Client: The target is a transglycosylase SLT domain-containing protein from Burkholderiales, with this sequence: MKRLGPILLLVLSLSSPTAHADCLDDAAAYHRVDGALLRSIALHESHMNPLAINRNRDGSQDLGLMQINSAHLPRLARYGITRQQLLDACINAYVGAWILHANIDRFGATWRAVGAYNATTPAKQLRYANQIYTRWQSLQRAALP

The starting design is a 63-residue minibinder: MSEPVNDESESELQRLKRQAYERYRSANPEIARVLAALDAMFDDFLSSSDSDDDDLFRDRDRD

The two are predicted to dock like this:
Amino acid sequence: MKRLGPILLLVLSLSSPTAHADCLDDAAAYHRVDGALLRSIALHESHMNPLAINRNRDGSQDLGLMQINSAHLPRLARYGITRQQLLDACINAYVGAWILHANIDRFGATWRAVGAYNATTPAKQLRYANQIYTRWQSLQRAALP
Amino acid sequence: MSEPVNDESESELQRLKRQAYERYRSANPEIARVLAALDAMFDDFLSSSDSDDDDLFRDRDRD
């Protein structure tokens, strides 16, 4: 039996089948947002499914891993980012992290910035932020001894 | 042959992990183009008026 596995296993473990989580951590680092927060949003929004598509009552759609709303498409298109690219887990993660980073710039590093990922109404923002915080707490507890 | 546990072997593992990560990034020119686009998009966001941000701050009202 040929053993190419030791070298490939080292490389494969660095590019594990959970590459979506690696992309979220990379995107969070690039945009200087918290990695566990970005993962919590992706878990909440799509359950880590990069092919998730949902329809809103206003006819817009939420696309991919971080459920990027189709209202973003005209802006993204001006910079050469297409709707099809939002179904790529890593591209979606970078765009979603960009949106969170823009929220933090506008509202500060507060629960409002997290809530603004979902809504403009304060009550909806608080509800969303609490849902994300619950997931975030769970990730933090799993990382403790 | 790898030596039993020493500081250089653990530093070597960290170096190998970083190199694998950098090869991943450099092998994805599409990601590099997206990152450049997002940088430009953020520069424009910082200089934009409030009316340009309506697409960023919306309610998402699912069925």

Where does it sit?

Consultant: Its second helix rests on a largely hydrophobic surface that includes target Y30, Y79, I91, Y94 and W98. Its charged tail reaches a polar region around target E45, D62 and K124. All structures and binding changes here are computer predictions, not laboratory measurements. Residues are the binder's unless I assign them to the target, and the baseline is the best design so far.

Client: What's the predicted binding outcome of Y21M/D59N?

Consultant: A reduction. Y21, in the first helix, only grazes the target, and methionine finds no lasting contact. In the tail, D59 hydrogen-bonds to target T120 and forms a salt bridge with target K124. Neutral asparagine keeps neither, and the binding pose shifts. That makes D59N the likelier cause, though the replacements come together.

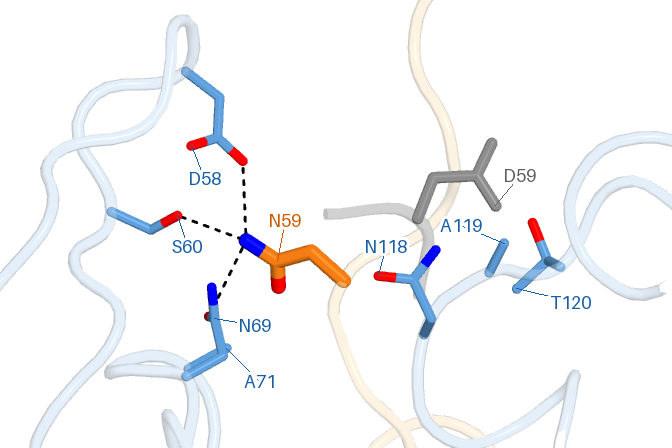
D59N near target N69, N118 and T120, with the old side chain gray, the new one orange and target residues blue. In every panel, a dashed line is a polar contact in that particular model; the text counts only contacts that most of the models share.

Client: Describe how the E8M/R58V variant binds compared with the baseline.

Consultant: It is predicted to bind about as well. Position 8, in the N-terminal loop, makes no steady contact either way. Valine at tail position 58 gives up arginine's salt bridge with target D58 and packs against target N69. D59 also loses its bridge to target K124, so neither charge pair seems essential.

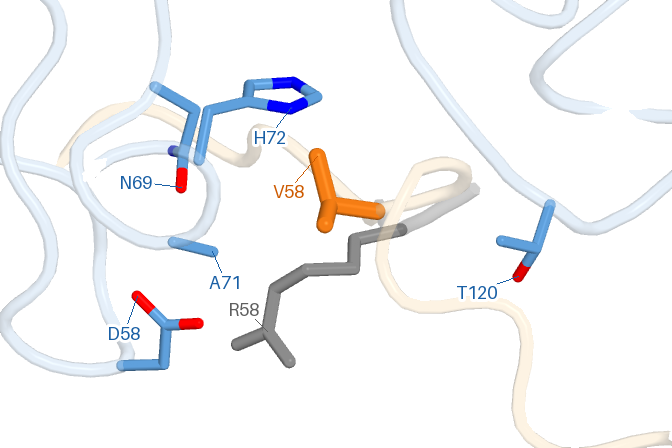
R58V beside target D58, N69 and A71.

Client: Might the A20V/D59N variant be expected to bind more poorly?

Consultant: Yes, poorer binding is expected. Valine gives the first helix a new contact with target Y30, but N59 leaves target T120 and K124 to lie against target Y117. The shared D59N is again the suspect.

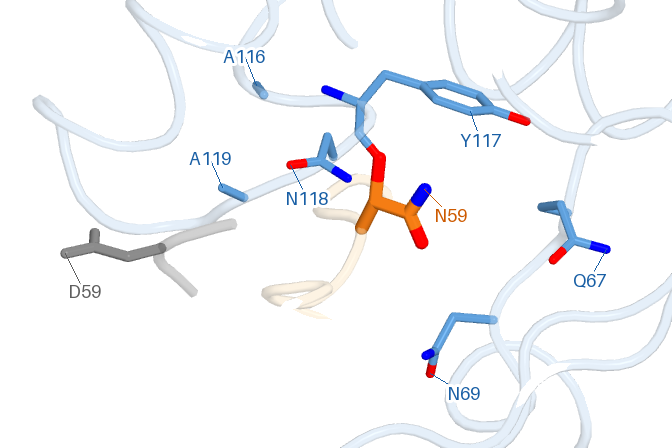
D59N near target Y117, N118 and A119, with the old binder laid onto the new pose.

Client: What does the prediction say for E8M/L13W?

Consultant: A large improvement, and this becomes the baseline. Neither original residue holds the target steadily. Now W13, in the first helix, packs against target R32 and H101 and hydrogen-bonds to the backbone of target Y30. M8 touches target A29 and bonds through its backbone to target R32, while M1, S2 and P4 also settle onto the target.

Tryptophan offers a broad ring and a hydrogen-bond donor, which may anchor this whole end. The earlier E8M variant shows no gain, pointing toward W13, though the pair may cooperate.

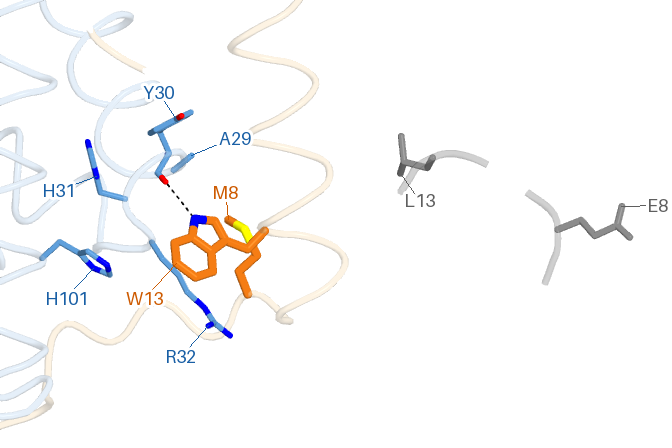
L13W and E8M beside target A29, Y30, R32 and H101, with the old binder laid onto the new pose.

Client: How does the N6G/M41I variant compare with that baseline?

Consultant: It is predicted to bind far more weakly. Glycine loses N6's contacts with target R32 and V33, and several neighbouring contacts go too, perhaps because the loop is more flexible. In the second helix, I41 touches the same residues as methionine: target R75, L76, Y79 and W98. Either replacement could contribute.

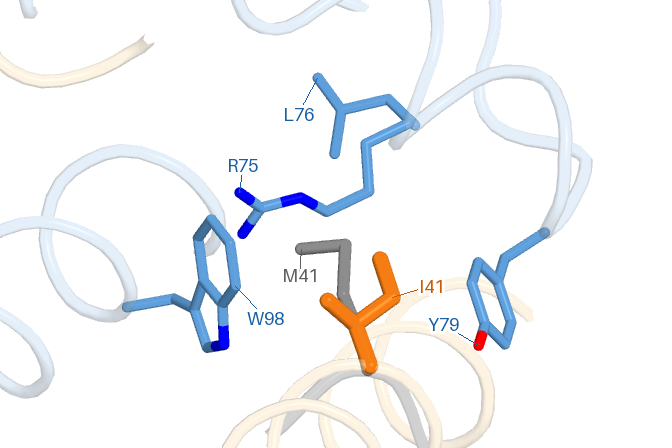
M41I among target R75, L76, Y79 and W98.

Client: Might V5R/M41I be expected to weaken binding?

Consultant: Yes, weaker binding is expected. Loop position 5 only brushes the target with either side chain. I41 again keeps its partners, but nearby F42, D44 and F45 lose some packing. Isoleucine branches close to the backbone, so it may fit less comfortably than flexible methionine.

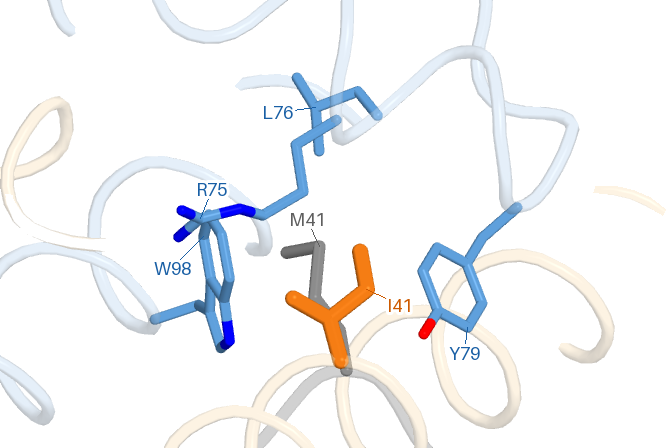
M41I against target R75, L76, Y79 and W98.

Client: What's the computed outcome of P4L/E10L?

Consultant: No meaningful shift. L4 keeps proline's packing against target L37 and W111 and adds contacts with target D34 and T110. L10, in the first helix, gives up the salt bridge to target R32, and M1 and S2 lose contacts. Gains and losses may cancel.

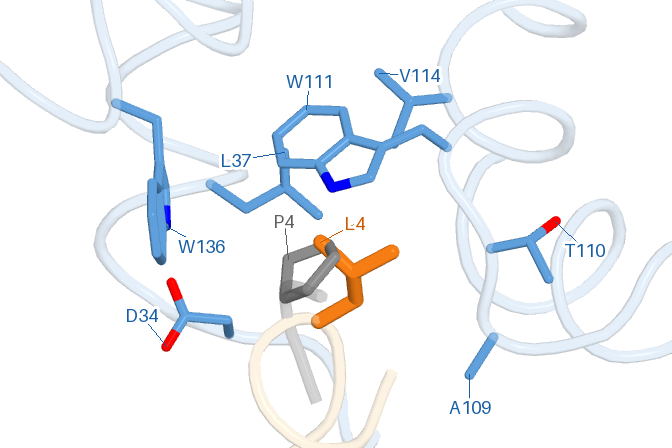
P4L near target D34, L37, T110 and W111.

Client: Describe the V5R/R58V variant's binding against the baseline.

Consultant: It is modelled as binding much the same. R5 stays at the margin, and V58 again swaps the bridge to target D58 for packing on target N69. Since V5R appears tolerated, M41I looks more responsible for the V5R/M41I decline.

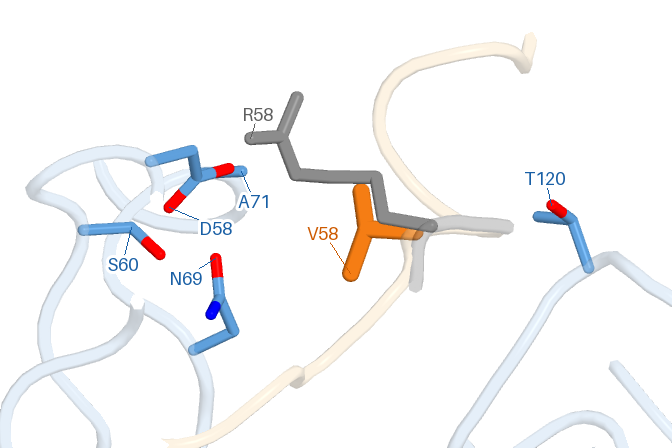
R58V near target D58, N69 and A71.

Client: Might the V5R/D59N variant bind more poorly?

Consultant: Yes, it is expected to. R5 still hardly touches the target. N59 leaves target T120 and K124 and hydrogen-bonds to the backbone of target N69 and Y117, while R58 loses its contacts. The new bonds apparently don't make up for the rearranged tail.

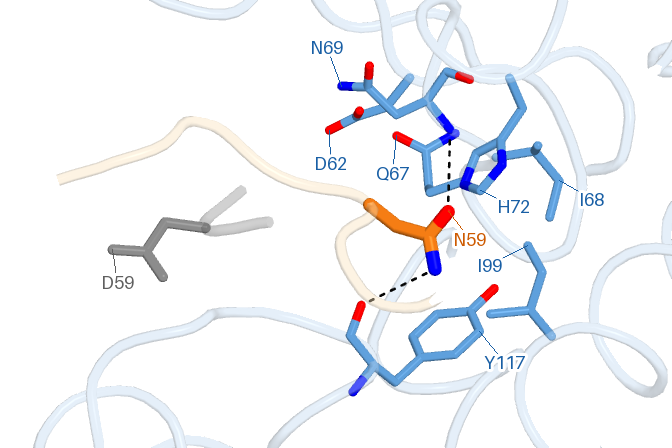
D59N near target N69 and Y117, with the old binder laid onto the new pose.

Client: What's the predicted outcome of M41V/D44I?

Consultant: A large reduction. The shorter valine no longer reaches target L76. One helical turn along, isoleucine still packs on target Y79 but cannot make aspartate's hydrogen bond to it. F45 and L56 also lose contact with target W98. The core seems to loosen, though I can't divide the cost between the replacements.

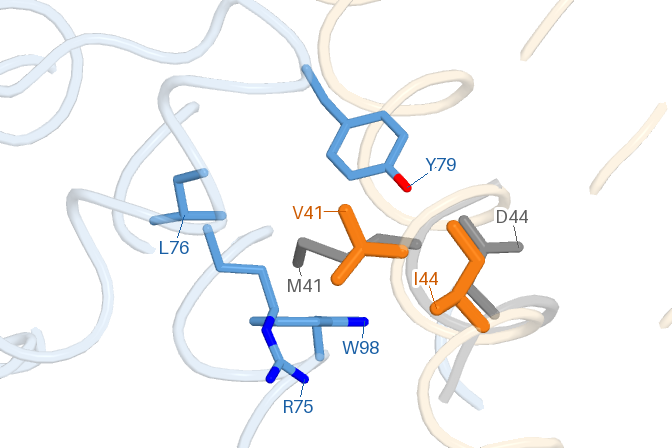
M41V and D44I beside target R75, L76, Y79 and W98.

Client: How does the Y24F/D52E variant bind relative to the baseline?

Consultant: About equally, by prediction. In the first helix, F24 keeps the ring contact with target Y94 but lacks the hydroxyl that bonded to it. In the third helix, E52 loses a backbone hydrogen bond to target R75. Both bonds look dispensable.

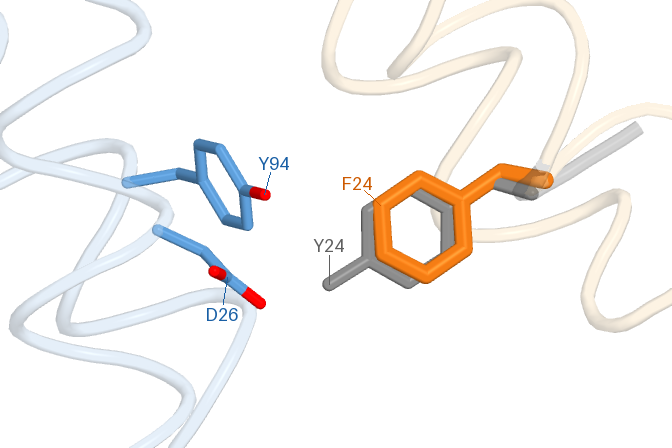
Y24F beside target D26 and Y94.

Client: Might A37E/R58L be expected to reduce binding?

Consultant: No, binding should be similar. In the second helix, E37 keeps alanine's contact with target Y79 but loses target I81. L58 trades the salt bridge for packing against target N69, A71 and H72. Position 58 seems to accept a hydrophobic side chain as readily as a charged one.

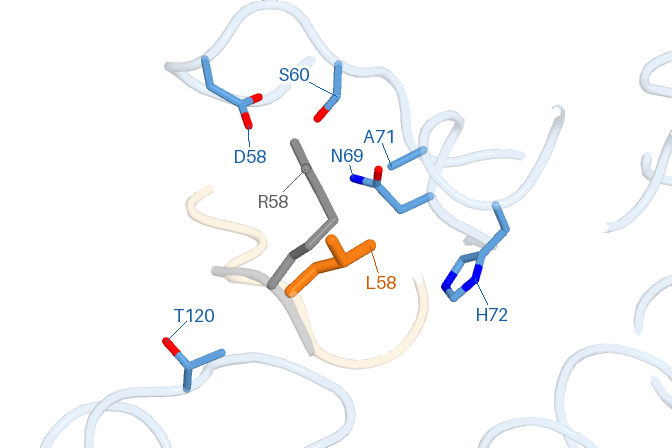
R58L near target D58, N69, A71 and H72.

Client: What outcome is predicted for R60H/D63L?

Consultant: No real change. R60 forms salt bridges with target E45 and D62. Histidine loses these, but hydrogen-bonds to target D62 and preserves the bonds to the backbone of target Y117 and N118. L63, at the tail's tip, adds packing against target R55 and R57, which may compensate.

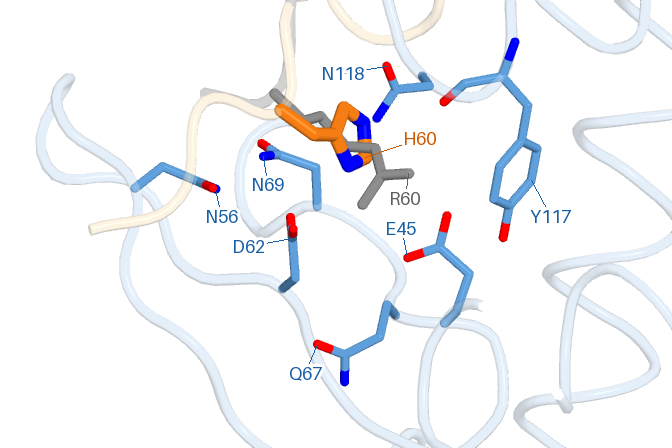
R60H among target E45, D62, Y117 and N118.

Client: Describe how the E3K/A37P variant fares against the baseline.

Consultant: It is predicted to bind far more weakly. K3 loses the loop's packing at target T110. P37 loses target I81, but so does the tolerated A37E, so that is unlikely to be the reason. Proline lacks the backbone NH a helix needs and may distort the main binding helix, where E30 also loses its bond to target Q85. The charge reversal at position 3 could contribute too.

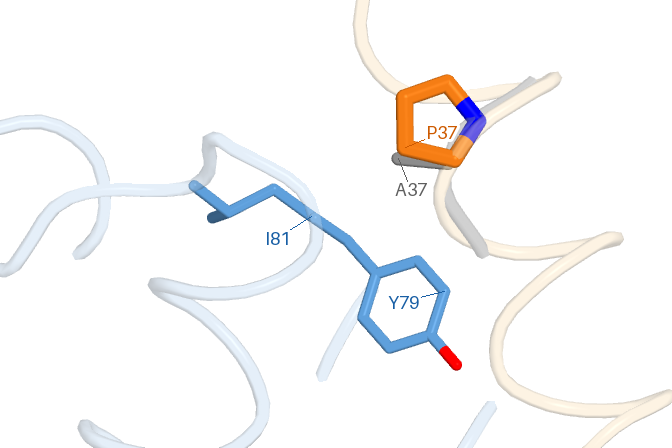
A37P beside target Y79 and I81.

Client: Might the D59N/D61P variant be expected to bind more poorly?

Consultant: Yes, poorer binding is expected. N59 again moves toward target Y117, making several hydrogen bonds around there. P61 loses aspartate's salt bridge with target K124 and its backbone bond to target R57. D55 and R58 lose salt bridges as well, suggesting a wider disturbance of the tail.

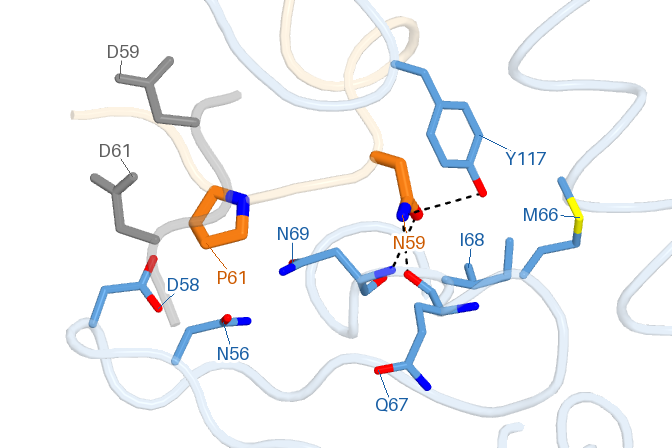
D59N and D61P near target N56, Q67, N69 and Y117, with the old binder laid onto the new pose.

Client: What's the modelled outcome of E3P/D53N?

Consultant: An improvement, so this becomes the baseline. E3 packs only against target T110, whereas proline also reaches target A109 and W111. Here it sits in a loop, where its rigid ring may steady the chain against tryptophan. In the third helix, N53 exchanges a salt bridge with target R106 for a hydrogen bond to target R75. Either replacement could supply the gain.

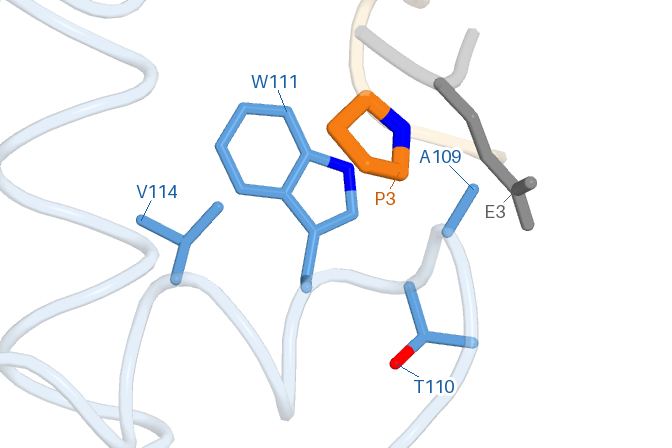
E3P beside target A109, T110 and W111.

Client: How does the L38M/D61W variant compare with the baseline?

Consultant: It is predicted to bind more weakly. L38, central to the second helix, packs among target H31, I81, Y94, V95 and W98. Methionine loses target I81 and Y94, perhaps because its slimmer chain fills the space less well. W61 packs against target R57 and K124 but cannot form a salt bridge. Both are plausible costs.

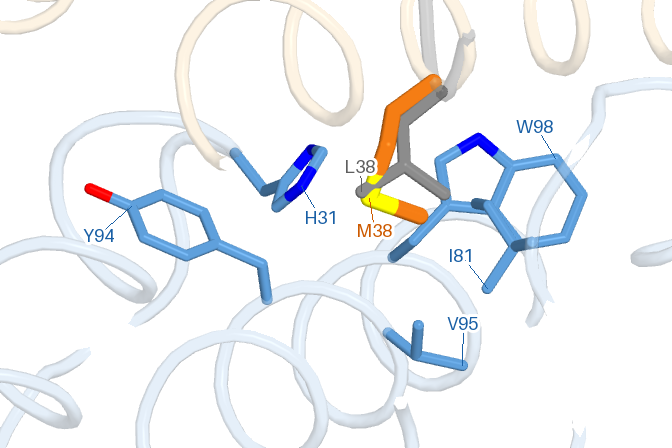
L38M among target H31, I81, Y94, V95 and W98.

Client: Which design comes out best overall?

Consultant: The one carrying E3P/E8M/L13W/D53N, predicted to bind far better than the start, with a confidently modelled interface. Its sequence is: MSPPVNDMSESEWQRLKRQAYERYRSANPEIARVLAALDAMFDDFLSSSDSDNDDLFRDRDRD

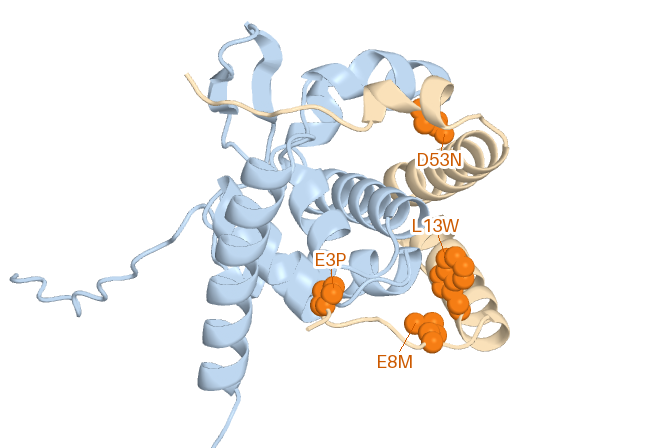
The final complex, with the target pale blue, the binder pale orange and side chains that differ from the start as orange spheres.

Client: So what does this target want from a binder?

Consultant: The predictions favor an intact helix across target Y79, Y94 and W98, with leucine at 38, long, unbranched methionine at 41, aromatic rings at 42 and 45, and aspartate at 44 bonding to target Y79. They favor extending the interface with tryptophan at 13 against target R32 and H101, supported by M8 and N6. Proline at 3, against target W111, is favored together with asparagine at 53.

In the tail, they favor aspartate at 59, facing target T120 and K124, probably because it holds the local arrangement, since losing its salt bridge is tolerated. Positions 5, 24, 52, 58, 60 and 63 allow some latitude.

The predictions argue against asparagine at 59, isoleucine or valine at 41, proline within the main helix, and probably glycine at 6 or loss of aspartate at 61. Because the replacements come in pairs, each of these preferences remains an inference.